Interviewer: The target is ribonuclease P/MRP protein subunit POP5 from Ostreococcus: MVRFKNRYLVVEIAHNDGRAMEDARKERDLLDAIRDAVKENFGDVGAGRAVAALSVRYADAMTGVCVVRCDRERARAVRGAVTTMEGFRGRRAAFAVTHCGGTVRGARDACVRRLSARLHALVAEGRVREADVEGILETQGKIVATAVTN

The starting minibinder is: MSEKEKVDLQAARVINLLEQIVLTDEDAPLSEEQKEIVRQMFQELREKVAEIGFLGVDIDALLKKYSFVLSEQNIETIRQIWNILYRKIKRQQ

Computed backbone of the complex, before any changes:
């Protein structure tokens, strides 16, 4: 059996209309969109296992913070495809990869940092109450830890 | 947002990505001096985009100028991702 090294990407999605991502089926739809973007821009030749290893481990609709896992060998293609995406599920959006690392712990820690930063920005915009931030981070932190470890 | 502003933001995101790919490449690690040269290359690229627009930049000329500090894999990565964005923007013109 061949052992594949993985990369964990923290991806931040910001819709141009300023509204939260739609919650229904977000992980499946995001995975399909990323797969399509990789195939369109880098082709699917010899990529079957690498595409099959691509997964969305976590996606938060409120903040747009997500964790994507891919093979090390595909990380350049996935990062390039994601960064050049212009939308998702019929809504225009900007995509940024803000972390790329090989460890589950690094990905979890980066994801929580981005969640915290995004939640505080939402507080400043009046969309989240500051009193709620700690509870949201505690709940999401546990979800992220489970999602990326599994 | 105007079409020009959208292109400028996309170009900035792509340039930032490419810089991070090169600076953090474990397969072609750079000395601190080499990293500074790479940062200078990407700053030159940003200035060219600001001056003559994304579509006007000759990415291959820039890669040739800095080939002494770039691995073959990184040169190809820059070319590939740049051309993805180039094709997307050109199609929208």
């Amino acid at each position: 059996m061949v052992r594949f090294k993985n990369r964990y990407l923290v991806v931040e999605i910001a819709h141009n209309d300023g509204r939260a991502m739609e919650d229904a089926r977000k992980e499946r739809d995001l995975l399909d969109a990323i797969r399509d973007a990789v195939k369109e821009n880098f082709g699917d030749v010899g990529a079957g296992r690498a595409v099959a290893a691509l997964s969305v481990r976590y996606a938060d609709a409120m903040t747009g913070v997500c964790v994507v896992r891919c093979d090390r060998e595909r990380a350049r293609a996935v990062r390039g495809a994601v960064t050049t995406m212009e939308g998702f599920r019929g809504r225009r959006a900007a995509f940024a990869v803000t972390h790329c690392g090989g460890t589950v712990r690094g990905a979890r820690d980066a994801c929580v940092r981005r969640l915290s930063a995004r939640l505080h920005a939402l507080v400043a915009e009046g969309r989240v109450r500051e009193a709620d931030v700690e509870g949201i981070l505690e709940t999401q932190g546990k979800i992220v830890a489970t999602a990326v470890t599994n | 947002m105007s079409e020009k502003e959208k292109v400028d933001l996309q170009a900035a995101r792509v340039i930032n990505l490419l810089e991070q790919i090169v600076l953090t490449d474990e397969d072609a690690p750079l000395s601190e001096e080499q990293k500074e040269i790479v940062r200078q290359m990407f700053q030159e690229l940003r200035e060219k985009v600001a001056e003559i627009g994304f579509l006007g930049v000759d990415i291959d000329a820039l890669l040739k100028k800095y080939s002494f500090v770039l691995s073959e894999q990184n040169i190809e990565t820059i070319r590939q991702i740049w051309n993805i964005l180039y094709r997307k923007i050109k199609r929208q013109q």

Designer: All structures and binding effects here come from computation, not measurement.

Interviewer: Is L17D/N74E predicted to bind more weakly than the starting sequence, or more strongly?

Designer: Much more weakly, most likely. Binder Leu17, on helix 1, rests against target Arg79 and Thr83, while Asn74, on helix 4, hydrogen-bonds to target Arg76. The mutant has no reliable placement, so contacts cannot show which acid is responsible.

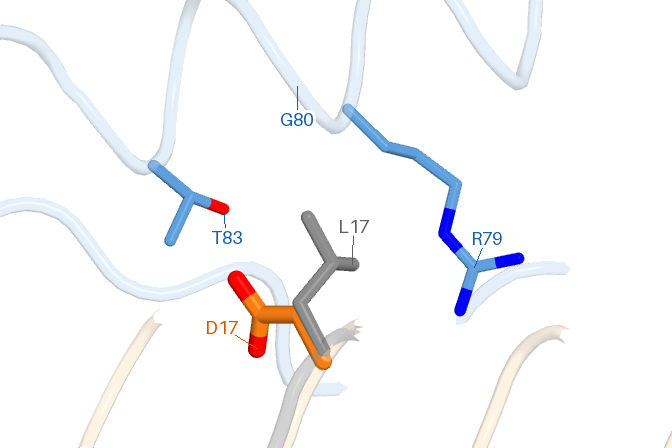
L17D overlaid on the earlier pose, with the old side chain gray, the new one orange, and target Arg79, Gly80 and Thr83 blue. Throughout, dashed lines are the polar contacts of just the one model drawn; only those that persist from model to model count as bonds in the text.

Interviewer: What is the expected effect of V14E/D25R?

Designer: Binding is expected to fall sharply, with no dependable pose. Binder Val14 grazes target Thr83 and Thr84, and loop residue Asp25 forms a salt bridge with target Arg76. Reversing that charge may turn attraction into repulsion.

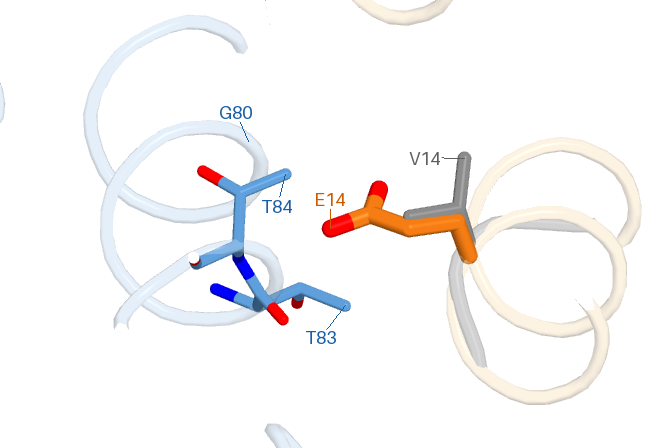
V14E overlaid on the earlier pose, beside target Gly80, Thr83 and Thr84.

Interviewer: What does R13F/V14A/D25P do to the complex?

Designer: It is predicted to weaken it greatly, and the binder sits differently. Position 13 moves from target Ala94 to Asn16, Ala14 only brushes target Ala94, and proline cannot keep the salt bridge to target Arg76.

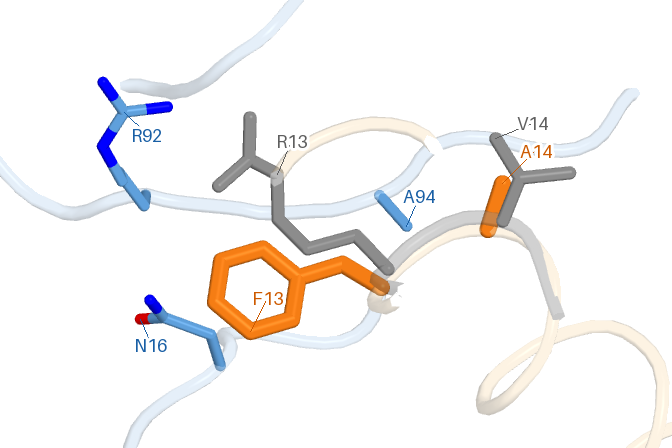
R13F/V14A near target Asn16, Arg92 and Ala94, with the old binder overlaid on the new pose.

Interviewer: Which way does Q10S/Q73R/Q92R shift predicted affinity?

Designer: Upward, most likely, and this becomes the parent sequence. Binder Ser10 gives up slight contacts, while Ile21 now meets target Arg76. Binder Arg73 lies against that arginine too, and binder Arg92 trades a hydrogen bond to target Glu86 for a place near the target's own Arg92. Those like charges leave the gain poorly explained.

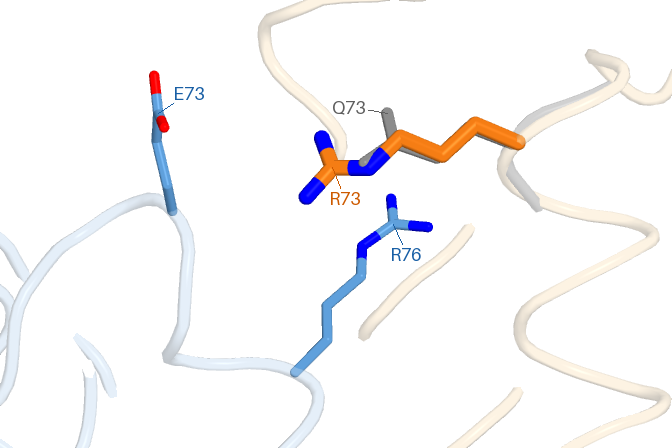
Q73R beside target Glu73 and Arg76.

Interviewer: Imagine the parent sequence with L17E/D27I/K88E. How would its modelled affinity compare?

Designer: It is predicted to be far lower, with no credible pose. The mutations replace the leucine against target Arg79 and Thr83, an acid that initially paired with target Arg72, and a lysine that hydrogen-bonds to the backbone of target Thr84. Their shares cannot be separated.

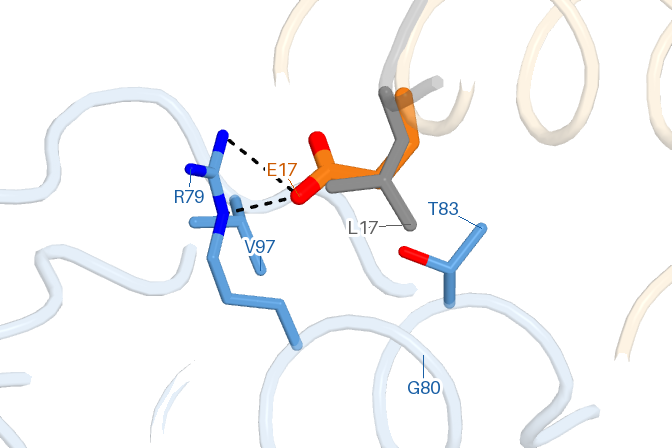
L17E with target Arg79, Gly80, Thr83 and Val97.

Interviewer: Is K6F/R13N expected to bind more weakly or more strongly?

Designer: More strongly, most likely, making it the new parent sequence. Binder Lys6 sat near the like-charged target Arg92; Phe6 instead nestles against Asn16, Glu86, Arg92, Ala93 and Ala94. Binder Asn13 swaps contact with target Ala94 for a hydrogen bond to the Phe95 backbone and contact with Ala96. Binder Met1 gains a backbone hydrogen bond to target Asn16, and Glu3 pairs with target Arg92, although Asp27 loses its salt bridge. Reduced repulsion and a closer fit along the target's strand plausibly both help.

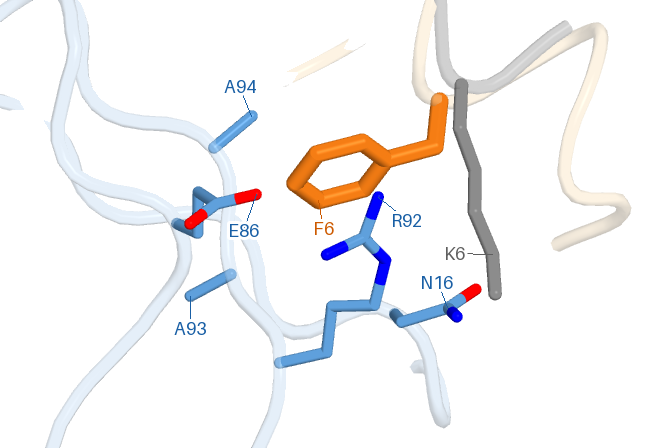
K6F among target Asn16, Glu86, Arg92, Ala93 and Ala94, with the old binder overlaid on the new pose.

Interviewer: What should we expect from N13D/D27F/K88R?

Designer: A large predicted loss of binding. Binder Arg88 adds a salt bridge to target Glu40 and hydrogen bonds to Asn41 and Thr84, while Phe27 hardly reaches the target. But Asp13 loses the bond to target Phe95. Aspartate lacks asparagine's hydrogen-bond donor, which may outweigh the additions.

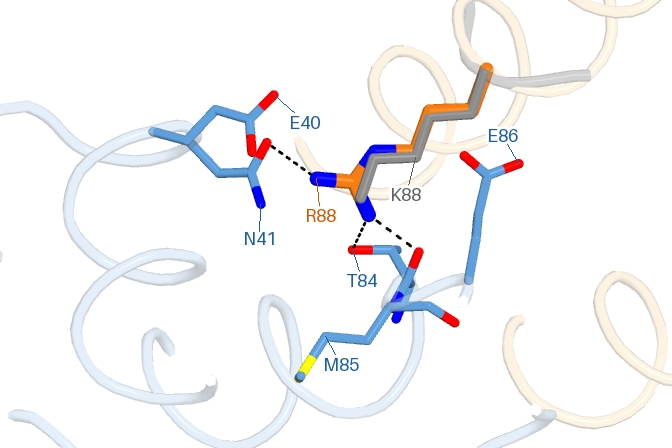
K88R with target Glu40, Asn41, Thr84, Met85 and Glu86.

Interviewer: How does D27E/R73Q affect the modelled complex's strength?

Designer: Nothing notable is predicted, so the parent sequence stays. Neither acid at binder position 27 holds a steady contact, and Gln73 leans on target Arg76 as arginine did. Binder Glu26 loses its salt bridge to target Arg7. Arginine at 73 seems dispensable.

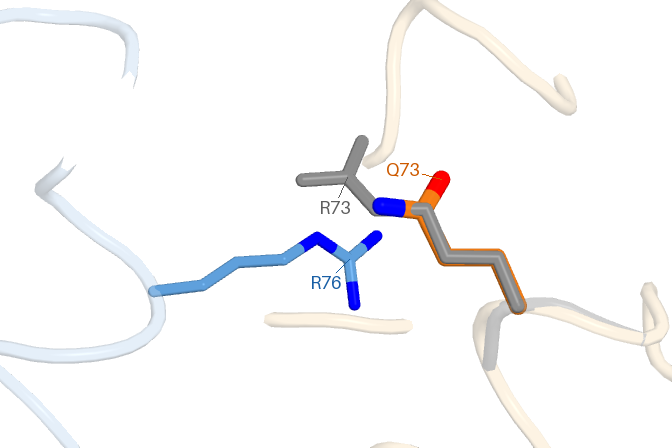
R73Q beside target Arg76.

Interviewer: In which direction does N13Y/Q80F move predicted affinity?

Designer: Downward, most likely. Binder Tyr13 covers target Ala94, Phe95 and Ala96 but lacks the backbone hydrogen bond. Phe80 touches target Phe42 as glutamine did, while binder Ile84 loses that contact. The added bulk apparently fails to compensate.

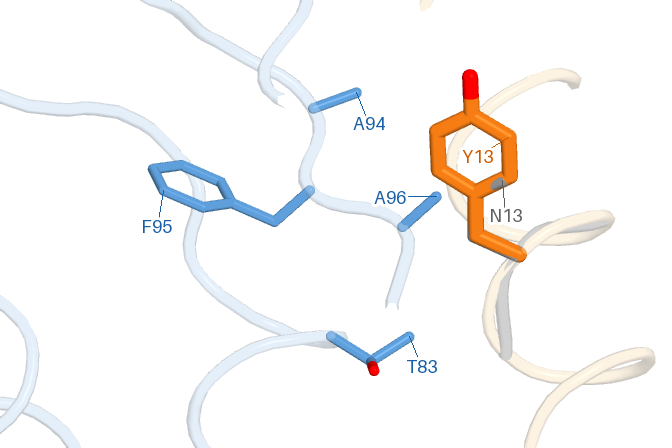
N13Y with target Thr83, Ala94, Phe95 and Ala96.

Interviewer: How would a mutant with E3Q/K88L/R91Y compare?

Designer: Its predicted affinity is lower. Binder Gln3 reduces the salt bridge with target Arg92 to a hydrogen bond. Leu88 touches target Thr84 and Glu86 but cannot donate to the backbone, and Tyr91 abandons arginine's salt bridge to Glu86. Any of these polar losses could matter.

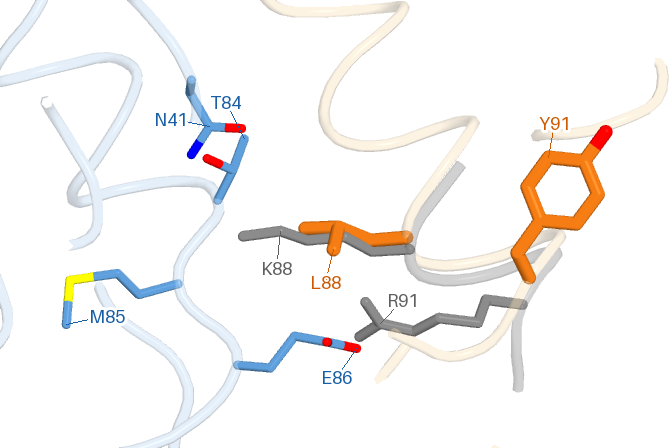
K88L/R91Y near target Asn41, Thr84, Met85 and Glu86.

Interviewer: Is N74T/T77K/R92Q predicted to bind more weakly or more strongly?

Designer: Far more weakly, most likely, and in a different pose. Binder Asn74 and Thr77 both hydrogen-bond to target Arg76. In the mutant, Thr74 has no lasting contact, Lys77 turns to target Asn41, and Gln92 skims target Ala94. Losing both bonds to Arg76 may unseat helix 4.

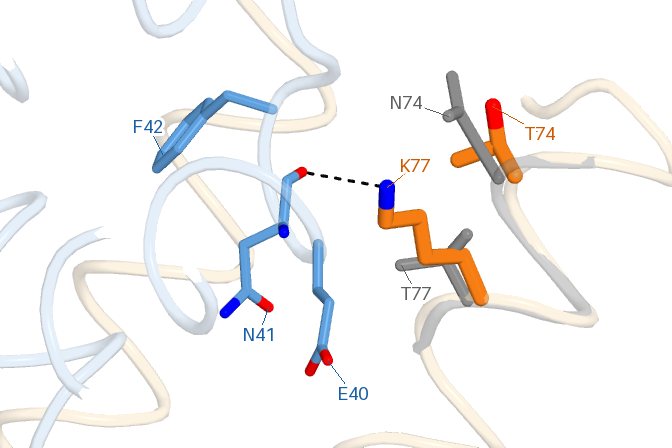
T77K/N74T with target Glu40, Asn41 and Phe42, the old binder overlaid on the new pose.

Interviewer: What effect is expected from N13D/T77I?

Designer: Binding is expected to drop steeply, and no trustworthy pose emerges. Isoleucine lacks the hydroxyl that binder Thr77 offers target Arg76, and aspartate lacks the amide of Asn13, so both helices probably lose an anchor.

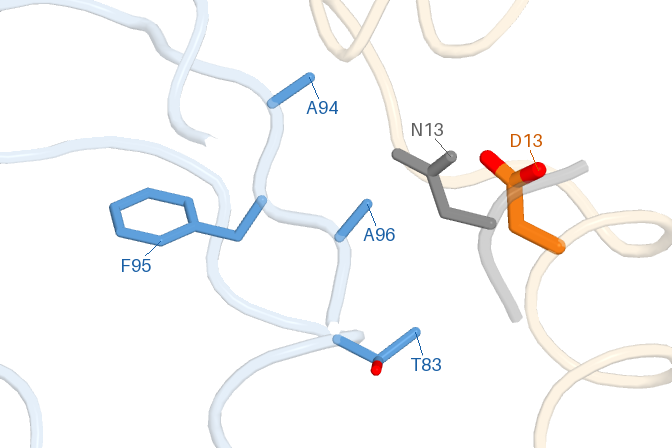
N13D with target Thr83, Ala94, Phe95 and Ala96.

Interviewer: What does V14Q/K88S do to the complex?

Designer: It greatly weakens the predicted complex, leaving the placement uncertain. Binder Val14 now rests on target Thr83, where a longer, polar glutamine may fit poorly. Serine is probably too short to reach the target's Thr84 backbone as Lys88 does.

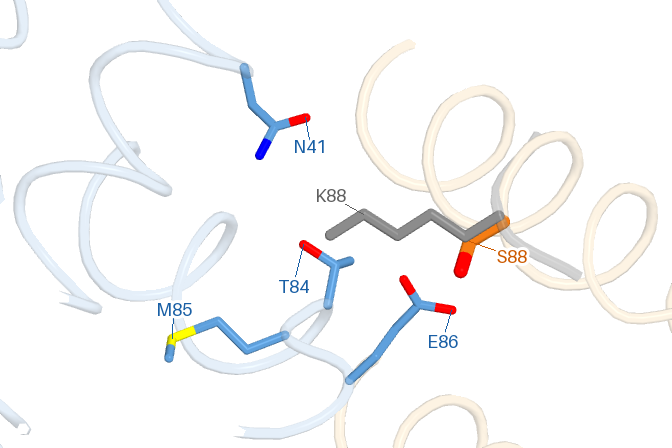
K88S overlaid on the earlier pose, near target Asn41, Thr84, Met85 and Glu86.

Interviewer: Which way does F6Y/R92I move computed affinity?

Designer: Probably neither way, and the parent sequence stands. Binder Tyr6 keeps much of the ring's packing and adds hydrogen bonds to the backbones of target Glu86 and Ala93. Ile92 touches target Arg92 without repulsion, but binder Glu3 loses its salt bridge there. Gains and losses may cancel.

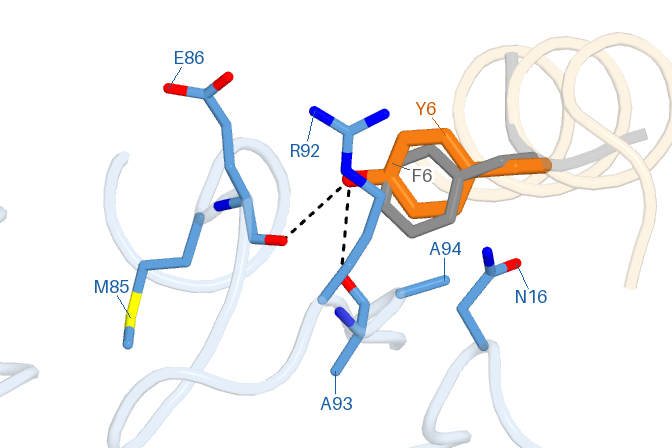
F6Y among target Asn16, Met85, Glu86, Arg92, Ala93 and Ala94.

Interviewer: Imagine D25V/I81Y/L85K. How would its modelled affinity compare?

Designer: It is predicted to be much lower. Binder Val25 forfeits the salt bridge to target Arg76, and Lys85 remains marginal. Binder Ile81 sits against target Gly80; tyrosine also reaches Phe42 and hydrogen-bonds to the Arg76 backbone, but binder Ile84 loses contact with Phe42. The missing charge pair and crowding are both suspects.

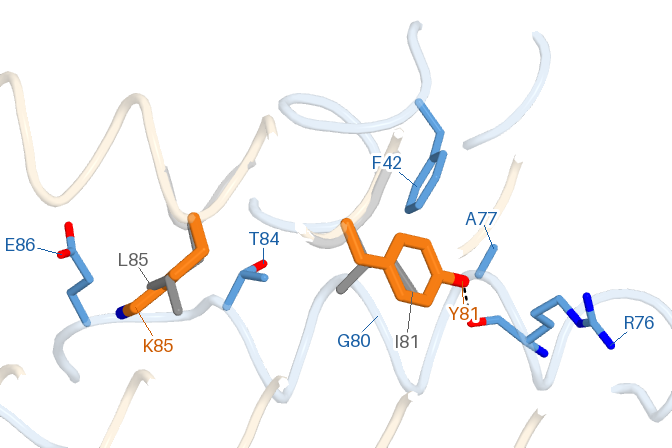
I81Y/L85K with target Phe42, Arg76, Ala77, Gly80, Thr84 and Glu86.

Interviewer: Is L9I/L17D/R73N expected to bind more weakly or more strongly?

Designer: Probably neither; it is predicted to be roughly equal and is not carried forward. Binder Ile9 and Asn73 loosen their contacts with target Ala94 and Arg76, respectively. Asp17 keeps leucine's neighbors and adds a salt bridge to target Arg79. So this parent sequence can accommodate an acid there, and the earlier L17D/N74E loss may reflect N74E or the different background.

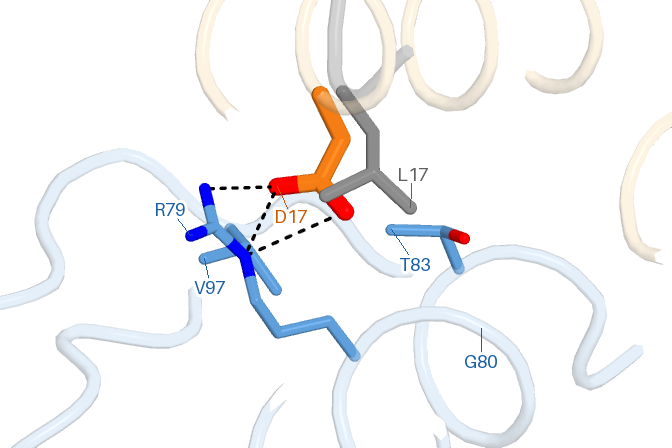
L17D with target Arg79, Gly80, Thr83 and Val97.

Interviewer: What is the expected effect of N13D/R73F?

Designer: A large expected loss, with no convincing pose. Binder position 73, beside target Arg76, has tolerated glutamine and asparagine, though a ring could behave differently. Every mutant containing Asp13 fares badly, which points to the lost bond with target Phe95, but N13D never appears alone.

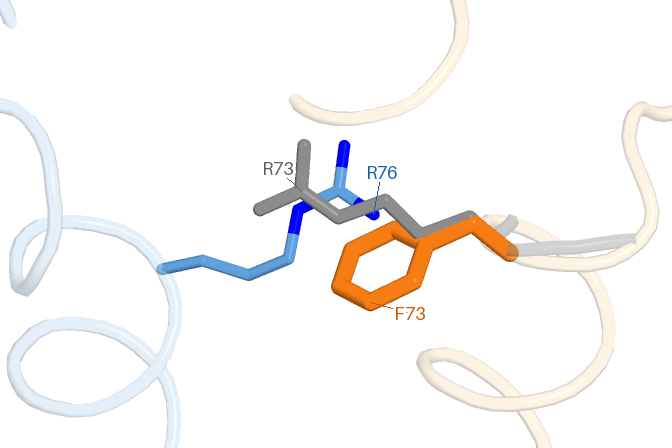
R73F overlaid on the earlier pose, beside target Arg76.

Interviewer: Which design comes out best overall?

Designer: The one carrying K6F/Q10S/R13N/Q73R/Q92R, with a confidently modelled interface and far better predicted binding than the start: MSEKEFVDLSAANVINLLEQIVLTDEDAPLSEEQKEIVRQMFQELREKVAEIGFLGVDIDALLKKYSFVLSERNIETIRQIWNILYRKIKRRQ

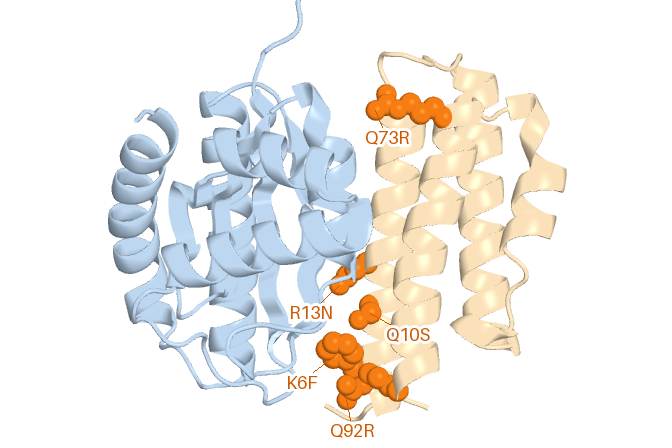
The final complex, with the target pale blue, the binder pale orange, and side chains that differ from the start as orange spheres.

Interviewer: What does this target want from a binder?

Designer: The predictions favor an aromatic ring at binder position 6, against target Arg92 to Ala94, and asparagine at 13 for the Phe95 backbone. Around target Arg76, they favor an acid at 25 and small hydrogen-bonding side chains at 74 and 77. Aliphatic Val14, Ile81 and Ile84 suit the target helices bearing Thr83, Gly80 and Phe42, while Lys88 and Arg91 serve the Thr84 backbone and Glu86. Binder positions 27, 73 and 92 allow some variety, and 17 can take leucine or, in the right setting, aspartate.

They disfavor aspartate at 13, polar replacements for Val14, and stripping target Arg76 of its partners, and extra bulk does not appear to make up for lost polar bonds. Since the mutations all come in groups, each position's preference remains an inference.